User: A binder for this MaoC-like domain-containing protein faces a mixed surface: greasy helix side chains, a strand edge with backbone groups to satisfy, and scattered charges. How can one small protein suit all three?

The target is: MGPTIIEGANEPLSYLSELEIGHQYHIGKTIIPLDGALAFANAFDPFSFHIDPEAAKDSMFGELIVSGLQSLTVIHTLSVVGGFLIEDPLICGAGIDELYFIKPIHPDEILDVTARVIETKPPREGRDYGIARVKYWTKNPKGETVMTFIDNHVMRNVRKR

The starting minibinder is: DEELLRFVRIAREVMEELGAKPLPYPYQEVETPSGTRHSIRFEKDGKFYELILRGDEIEIREL

This is the structural model for those sequences.
Amino acid sequence: MGPTIIEGANEPLSYLSELEIGHQYHIGKTIIPLDGALAFANAFDPFSFHIDPEAAKDSMFGELIVSGLQSLTVIHTLSVVGGFLIEDPLICGAGIDELYFIKPIHPDEILDVTARVIETKPPREGRDYGIARVKYWTKNPKGETVMTFIDNHVMRNVRKR
Amino acid sequence: DEELLRFVRIAREVMEELGAKPLPYPYQEVETPSGTRHSIRFEKDGKFYELILRGDEIEIREL
């Protein structure tokens, strides 16, 4: 049993057999606070433009920017804790494809996340699970896409009786 | 966006009173059948919690 969720999202990712290719989901919105960005970067991505606001002013970015690696984890967190990805039908992840950091993400900026089912891979012989390939878009307050990736979700195929 | 920013202010005050810090946890807004839910996870004394706001109702639950 995964994390306890009081209430799932309006439209959770459903059983593989119920998914429609091209269907779009609104995952939610999230904010990465400055202190969280500094903590992550000091531990995992300690470039000066991620950890030192003064040094970042002199960088090509002109200000502190959030680690792209942290941003990936934050979008995943939004999906799990927000109730888009729910254990049964979710089984596990099978990998991430085509992760692109398109534009800088800034601390305390509202990020808006949507996703689309782009492909489903049906169960192999003898299995009751397959893969949903879901593409995620993250947008900044200007409406610009700042990050995209495809997550391969291992999904139970049919709802249990 | 005004409701999410309001949540950030409320959550920071609550977590400060608890002596908790929101590191490295993000603030979240999700639409649910019951309406908009705002949340952030935090740690205190080796335990994990979720702070949830719906309208004006604050809930803190242990995970």

Advisor: Its first strand pairs with target Lys29 and Ile31 and runs past target Leu78 and Val81, while its helix covers target Ile110 and a loop hydrogen-bonds to target Glu7. All structures and binding outcomes here are computed, not measured.

User: What happens if the first step gives the binder L5D, Y27F, E29Q and R37Y?

Advisor: It scores far below the starting design, which remains the current lead. No reliable complex is predicted. Originally, binder Leu5 covers target Ile110, binder Tyr27 and Glu29 pair with the target strand, and binder Arg37 hydrogen-bonds to the target backbone. Putting a charge against Ile110 or removing the arginine could each be costly.

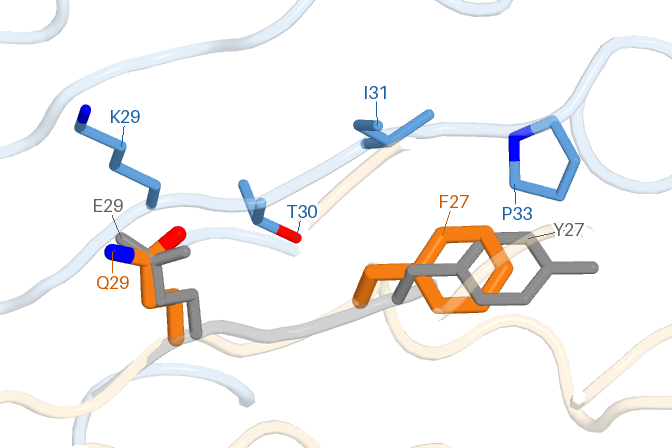
Y27F and E29Q are overlaid on the earlier pose near target Lys29 and Ile31, with old side chains gray, new ones orange and target residues blue. Here and below, any dashes link polar atoms that lie close in one sampled model; the description keeps to bonds found in a majority of the models.

User: What about L23I and Q28L?

Advisor: These are expected to help, and the variant becomes the current lead. Binder Leu28 meets target Leu78 and Val81 as glutamine does, but its hydrocarbon probably suits them better. Binder Ile23 gives up target Asp35 and Ala39, while binder Pro22, Pro24 and Tyr25 settle against target Asp35, Phe40 and Thr77, respectively. Either mutation could be responsible.

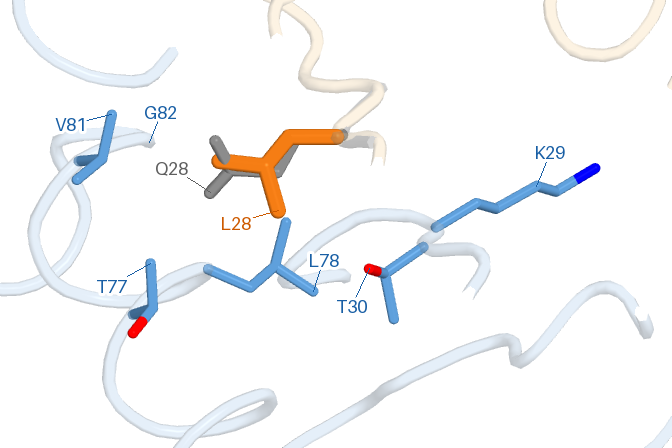
Q28L is shown beside target Leu78 and Val81.

User: How do P22E, L28N, R41E and R54L fare?

Advisor: They score far below the current lead, with no dependable placement. P22E puts an acid where proline touches target Asp35, L28N brings an amide to a greasy patch, and R54L removes a salt bridge to target Glu7. All are plausible penalties.

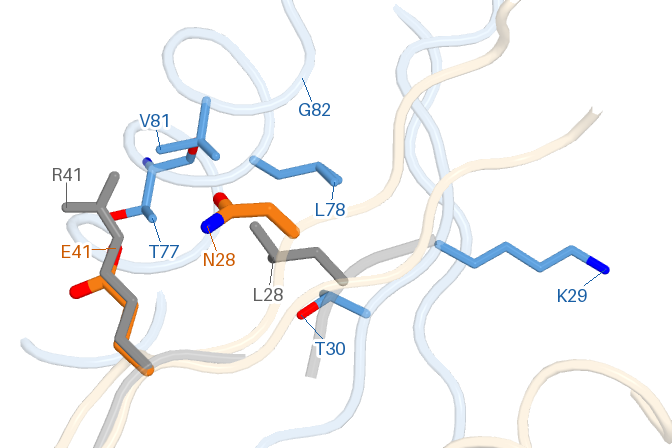
R41E and L28N are laid onto the earlier pose near target Leu78 and Val81.

User: And V8F, P33Q, E50Q and R61H?

Advisor: This set is expected to hurt badly, and its binding geometry is uncertain. In the current lead, binder Pro33 rests on target Glu7 and Asn10, and binder Arg61 on target Ile6; the other two positions only graze the target. Losing proline may loosen its loop.

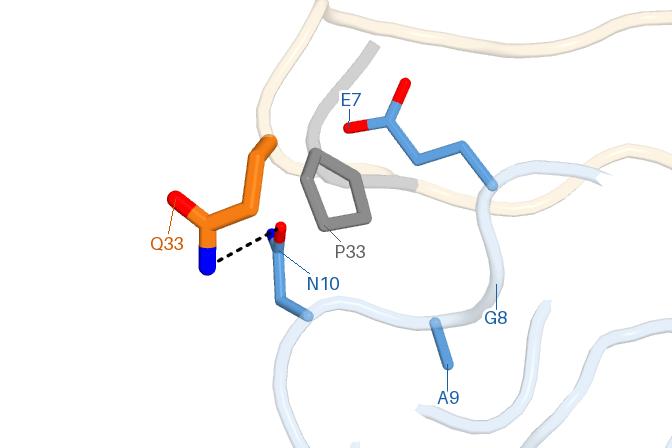
P33Q appears with target Glu7 and Asn10.

User: What do L5Y, P24K, L28Y and E29D do?

Advisor: The variant scores far below the current lead and has no convincing docked arrangement. Binder Leu5, Pro24 and Leu28 normally meet target Ile110, Phe40 and Leu78, respectively. Bulky tyrosines and a charged lysine may fit those nonpolar spots poorly.

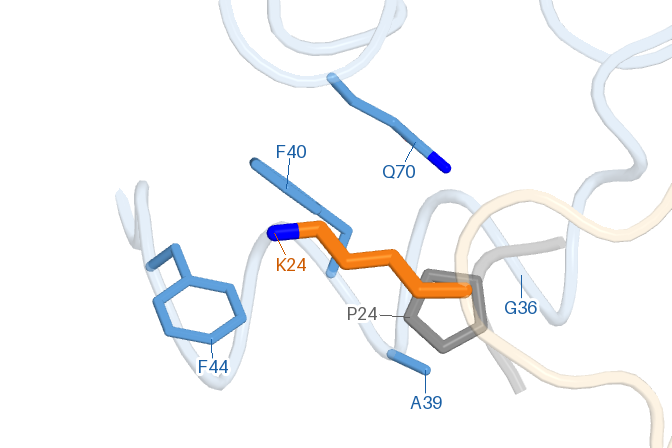
P24K is overlaid on the earlier pose beside target Gly36 and Phe40.

User: Suppose the step is D1L, L28K, T32A and R41Y.

Advisor: That is expected to hurt greatly. The new contacts cannot be trusted, but the mutations remove binder Asp1's salt bridge to target Lys29 and binder Thr32's hydrogen bond to target Glu7. Burying lysine against target Leu78 and Val81 is probably unfavorable too.

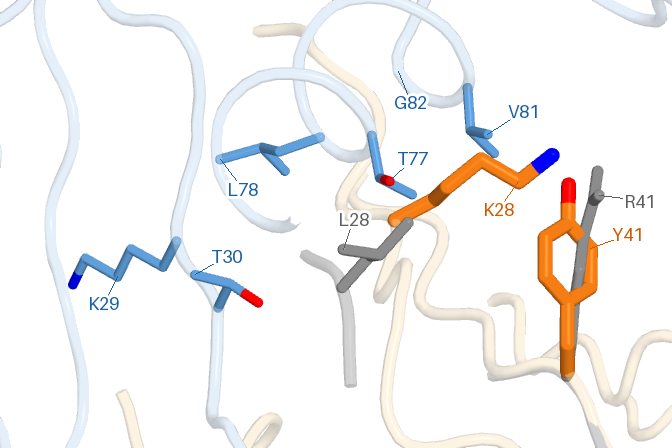
L28K and R41Y are placed on the earlier pose near target Leu78 and Val81.

User: What of P22H, Y27V, L28Q and T32Y?

Advisor: Together they score far below the current lead. Binder Val27 keeps the backbone bonds but loses packing against target Ile31 and Pro33. Binder Tyr32 reaches target Gly82 but gives up the hydrogen bond to target Glu7, and binder position 28 turns polar again. The tyrosine's wider reach apparently cannot offset the losses.

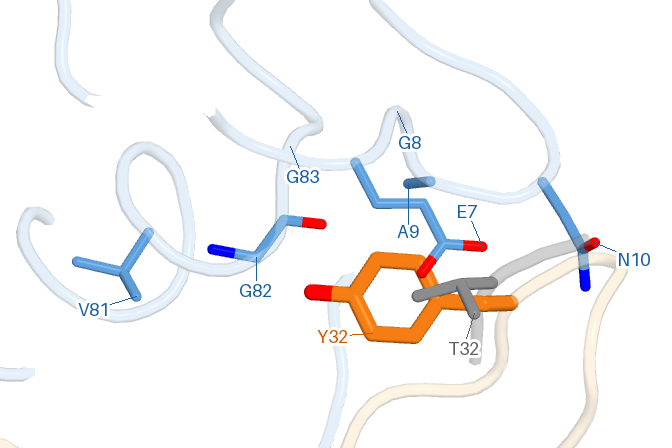
T32Y is shown among target Glu7, Gly8, Ala9 and Gly82.

User: How about M15K, Y27I, F48Y and L51I?

Advisor: This variant scores above the current lead and replaces it. Binder Lys15 forms a salt bridge to target Asp35 where methionine has no lasting contact, although binder Arg12 loses its bridge to target Asp108. Binder Ile27, with a branched shape suited to strands, keeps the backbone bonds to target Thr30 and Ile31 and still touches target Pro33. Binder Tyr48 and Ile51 lie off the interface. The new charge pair may explain the gain, but it is not tested alone.

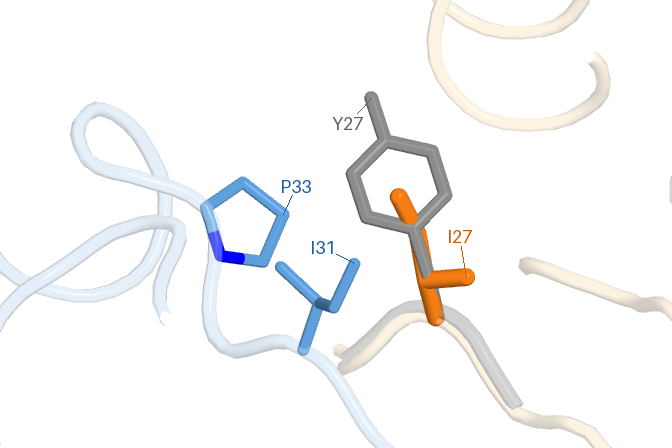
Y27I appears beside target Ile31 and Pro33.

User: What follows from D1Q and L28I?

Advisor: The pair is expected to hurt. Binder Gln1 still touches target Ile110 but, being neutral, loses the salt bridge to target Lys29. Binder Ile28 adds target Thr77 to its neighbors, while binder Arg61 leaves target Thr4. The missing charge is one likely cost.

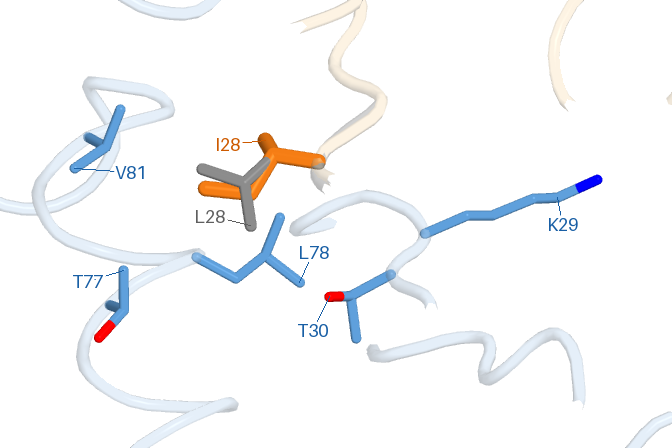
L28I is shown with target Thr77, Leu78 and Val81.

User: And Y25W with I60V?

Advisor: That scores below the current lead. The larger ring of binder Trp25 extends from target Thr77 to Val81, while binder position 60 has no persistent target contact either way. These contacts do not explain the drop.

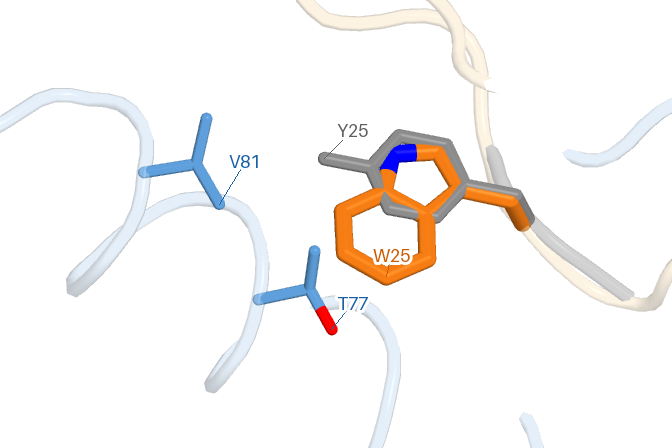
Y25W is drawn beside target Thr77 and Val81.

User: What about I23P and R37Q?

Advisor: They are expected to hurt considerably. Binder position 23 still just brushes target Gly36, but the shorter binder Gln37 loses arginine's hydrogen bonds to the backbone of target Glu7 and Val81. Binder Arg54's salt bridge to target Glu7 and binder Tyr25's contact with target Thr77 also go, suggesting a wider loosening.

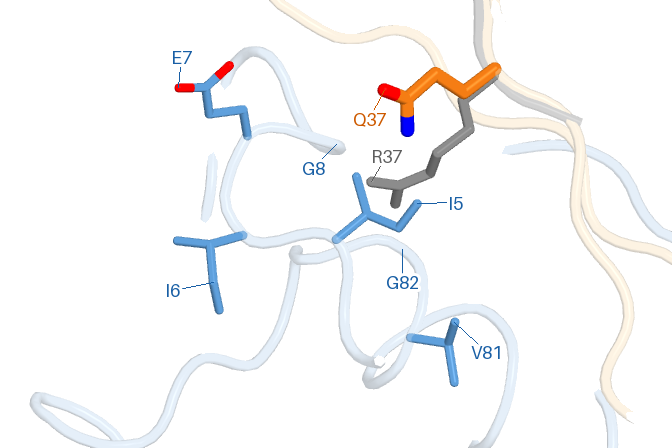
R37Q appears with target Ile5, Glu7 and Val81.

User: How does a step with P22I, L28F, R41L and R54Y turn out?

Advisor: It scores far below the current lead, and no credible complex emerges. Phenylalanine may be too bulky where binder Leu28 fits against target Leu78 and Val81. Binder Arg54's charge pairing with target Glu7 is also removed, as is the proline beside target Asp35.

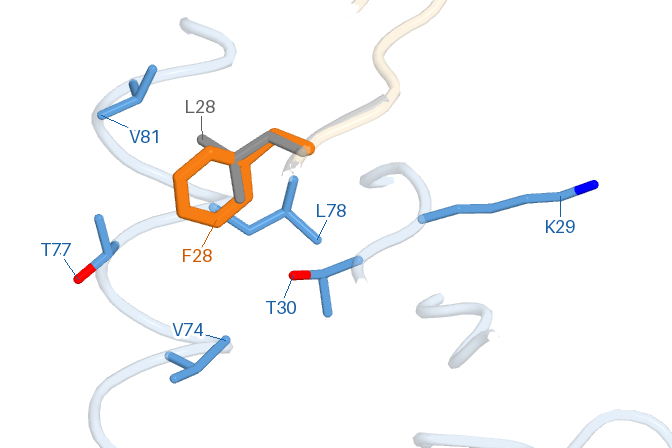
L28F is shown near target Val74, Leu78 and Val81.

User: What about L4I, P26A, I27Y and R37K?

Advisor: These are expected to hurt severely, leaving the binder's placement unresolved. In the current lead, binder Leu4 lies against target Ile31 and Ile110, and binder Pro26 against target Val74 and Thr77. Reshaping both may spoil the fit, and lysine may not reproduce binder Arg37's hydrogen bonds. I27Y merely restores the starting residue.

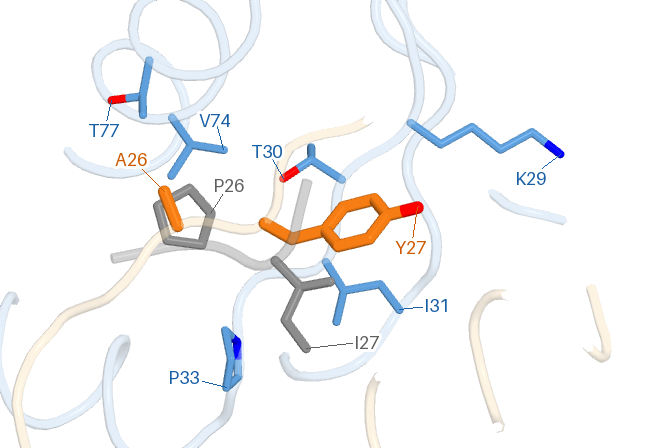
I27Y and P26A are overlaid on the earlier pose near target Ile31, Pro33 and Val74.

User: And D1P, E31D, I40V and R54Y?

Advisor: The result scores below the current lead. Binder Asp31 keeps the backbone bond to target Asn10, and binder Tyr54 hydrogen-bonds to target Glu7. However, the salt bridges to target Glu7, Lys29 and Asp35 all disappear, which plausibly accounts for the decline.

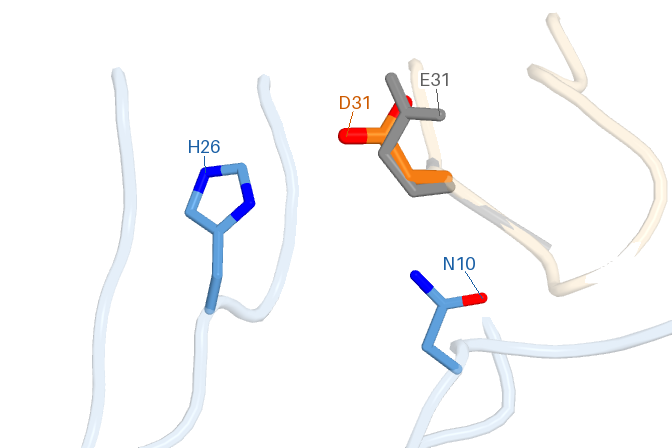
E31D is drawn with target Asn10 and His26.

User: What do K15R and I40L give?

Advisor: They score far below the current lead. Binder Arg15 retains the salt bridge to target Asp35, and binder Leu40 loses only a glancing touch on target Pro33. The contacts leave so large a fall unexplained.

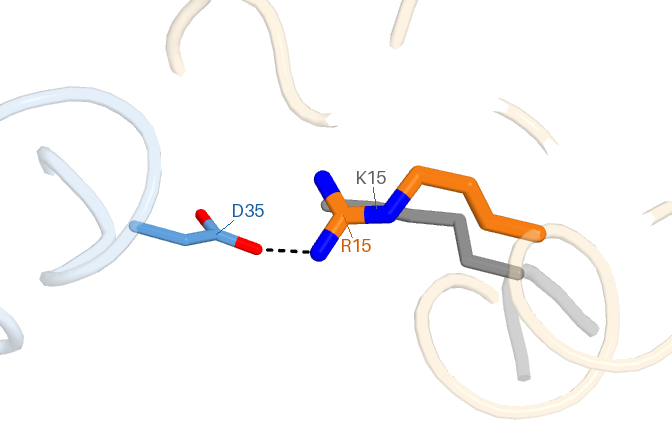
K15R appears beside target Asp35.

User: How about V8A, Y25W, E31S and I40T?

Advisor: This combination is expected to help and becomes the current lead. Binder Trp25 spans target Thr77 and Val81, and binder Ser31 preserves the backbone bond to target Asn10. Binder Ala8 still skims target Ile31, while binder Thr40 makes no regular contact. Binder Ile27 gains packing on target Ile31, perhaps because the smaller residues leave room, though binder Arg37 loses its bond to target Glu7. Since Y25W also occurs in a losing step, its accompanying mutations seem to matter.

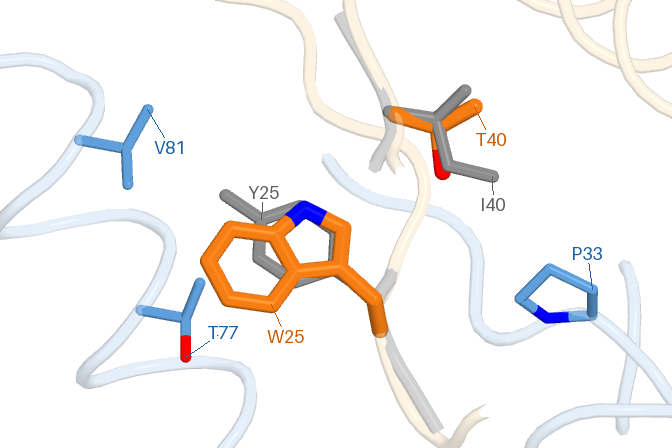
Y25W and I40T are shown with target Pro33, Thr77 and Val81.

User: What happens with K15N and P24Y?

Advisor: That pair scores far below the current lead. Binder Tyr24 spreads across target Ala39, Phe40 and Phe44, but binder Asn15 loses the salt bridge to target Asp35, and binder Pro22 and Trp25 lose their packing. The proline may hold this loop in a shape that serves its neighbors.

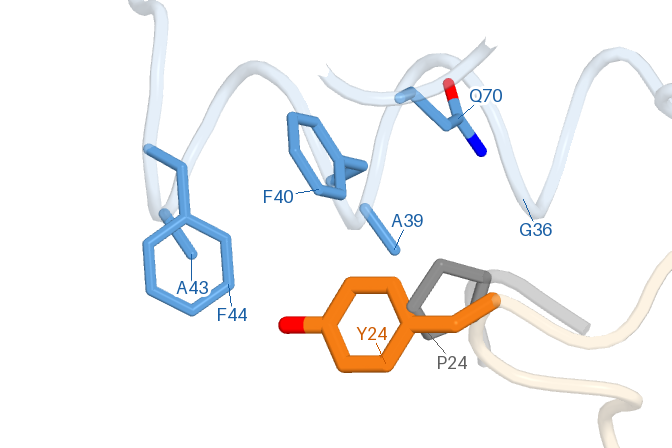
P24Y is drawn near target Ala39, Phe40 and Phe44.

User: And E29I with E62P?

Advisor: They are expected to hurt a great deal. The binder shifts, its Ile29 loses the backbone pairing with target Lys29, and its Val30 leaves target Gly82. Glutamate's charge may help align the strand beside that lysine. Alternatively, binder Pro62, which drops only a faint contact with target Met1, may distort its own strand.

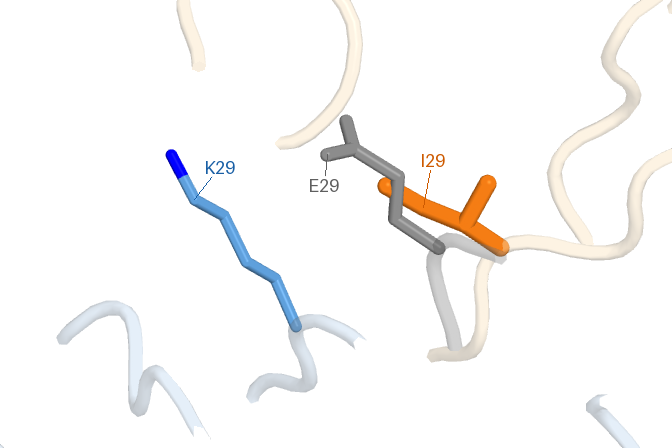
E29I is shown beside target Lys29.

User: What about P24Q, P33R, S34Y and R41L?

Advisor: This step scores below the current lead. Binder Gln24 keeps target Phe40 and adds a backbone hydrogen bond to target Gln70, while binder Leu41 meets target Pro3. But binder Arg33 and Tyr34 both let go of target Glu7, suggesting that compact proline and serine cradle this acid better.

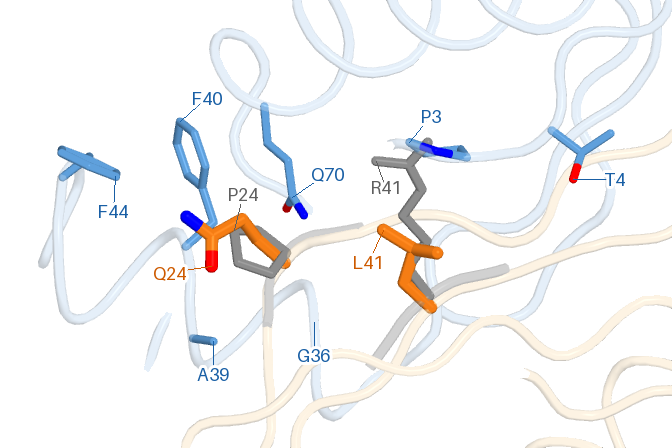
P24Q and R41L appear with target Pro3, Phe40 and Gln70.

User: Which design is best overall, and what does this target want?

Advisor: The best carries L23I and Q28L, then M15K, Y27I, F48Y and L51I, then V8A, Y25W, E31S and I40T. It scores far above the start, with a confidently predicted interface.

Its sequence is: DEELLRFARIAREVKEELGAKPIPWPILEVSTPSGTRHSTRFEKDGKYYEIILRGDEIEIREL

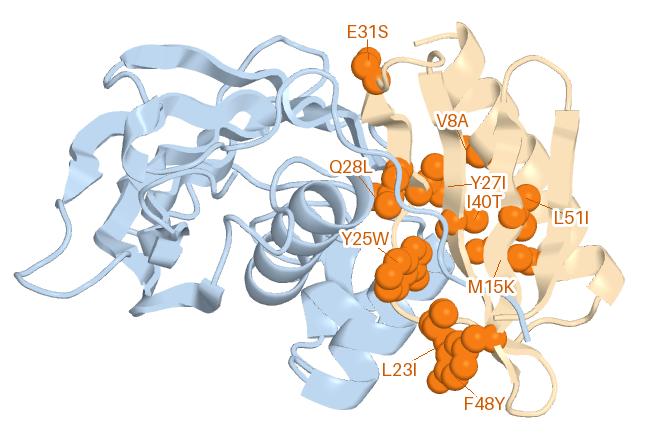
The final complex shows the target in pale blue and the binder in pale orange, with side chains that differ from the start as orange spheres.

The predictions favor a binder strand whose positions 27, 29 and 31 pair through their backbones with target Ile31, Lys29 and Asn10. Around it they favor fitted nonpolar side chains: binder Leu28 on target Leu78 and Val81, binder Ile27 on target Ile31 and Pro33, and binder Leu4 and Leu5 on target Ile110. In the adjoining loop, binder Pro24 and Pro26 meet target Phe40 and Val74, with an aromatic ring between them over target Thr77.

The preferred polar partners are binder Asp1 for target Lys29, binder Lys15 for target Asp35, and the small hydroxyl residues Thr32 and Ser34 of the binder for target Glu7.

The predictions disfavor polar or aromatic residues at binder position 28, replacing the loop prolines or binder Arg37, and trading those polar partners for more bulk. Every step changes several residues, so each of these single-position preferences remains an inference.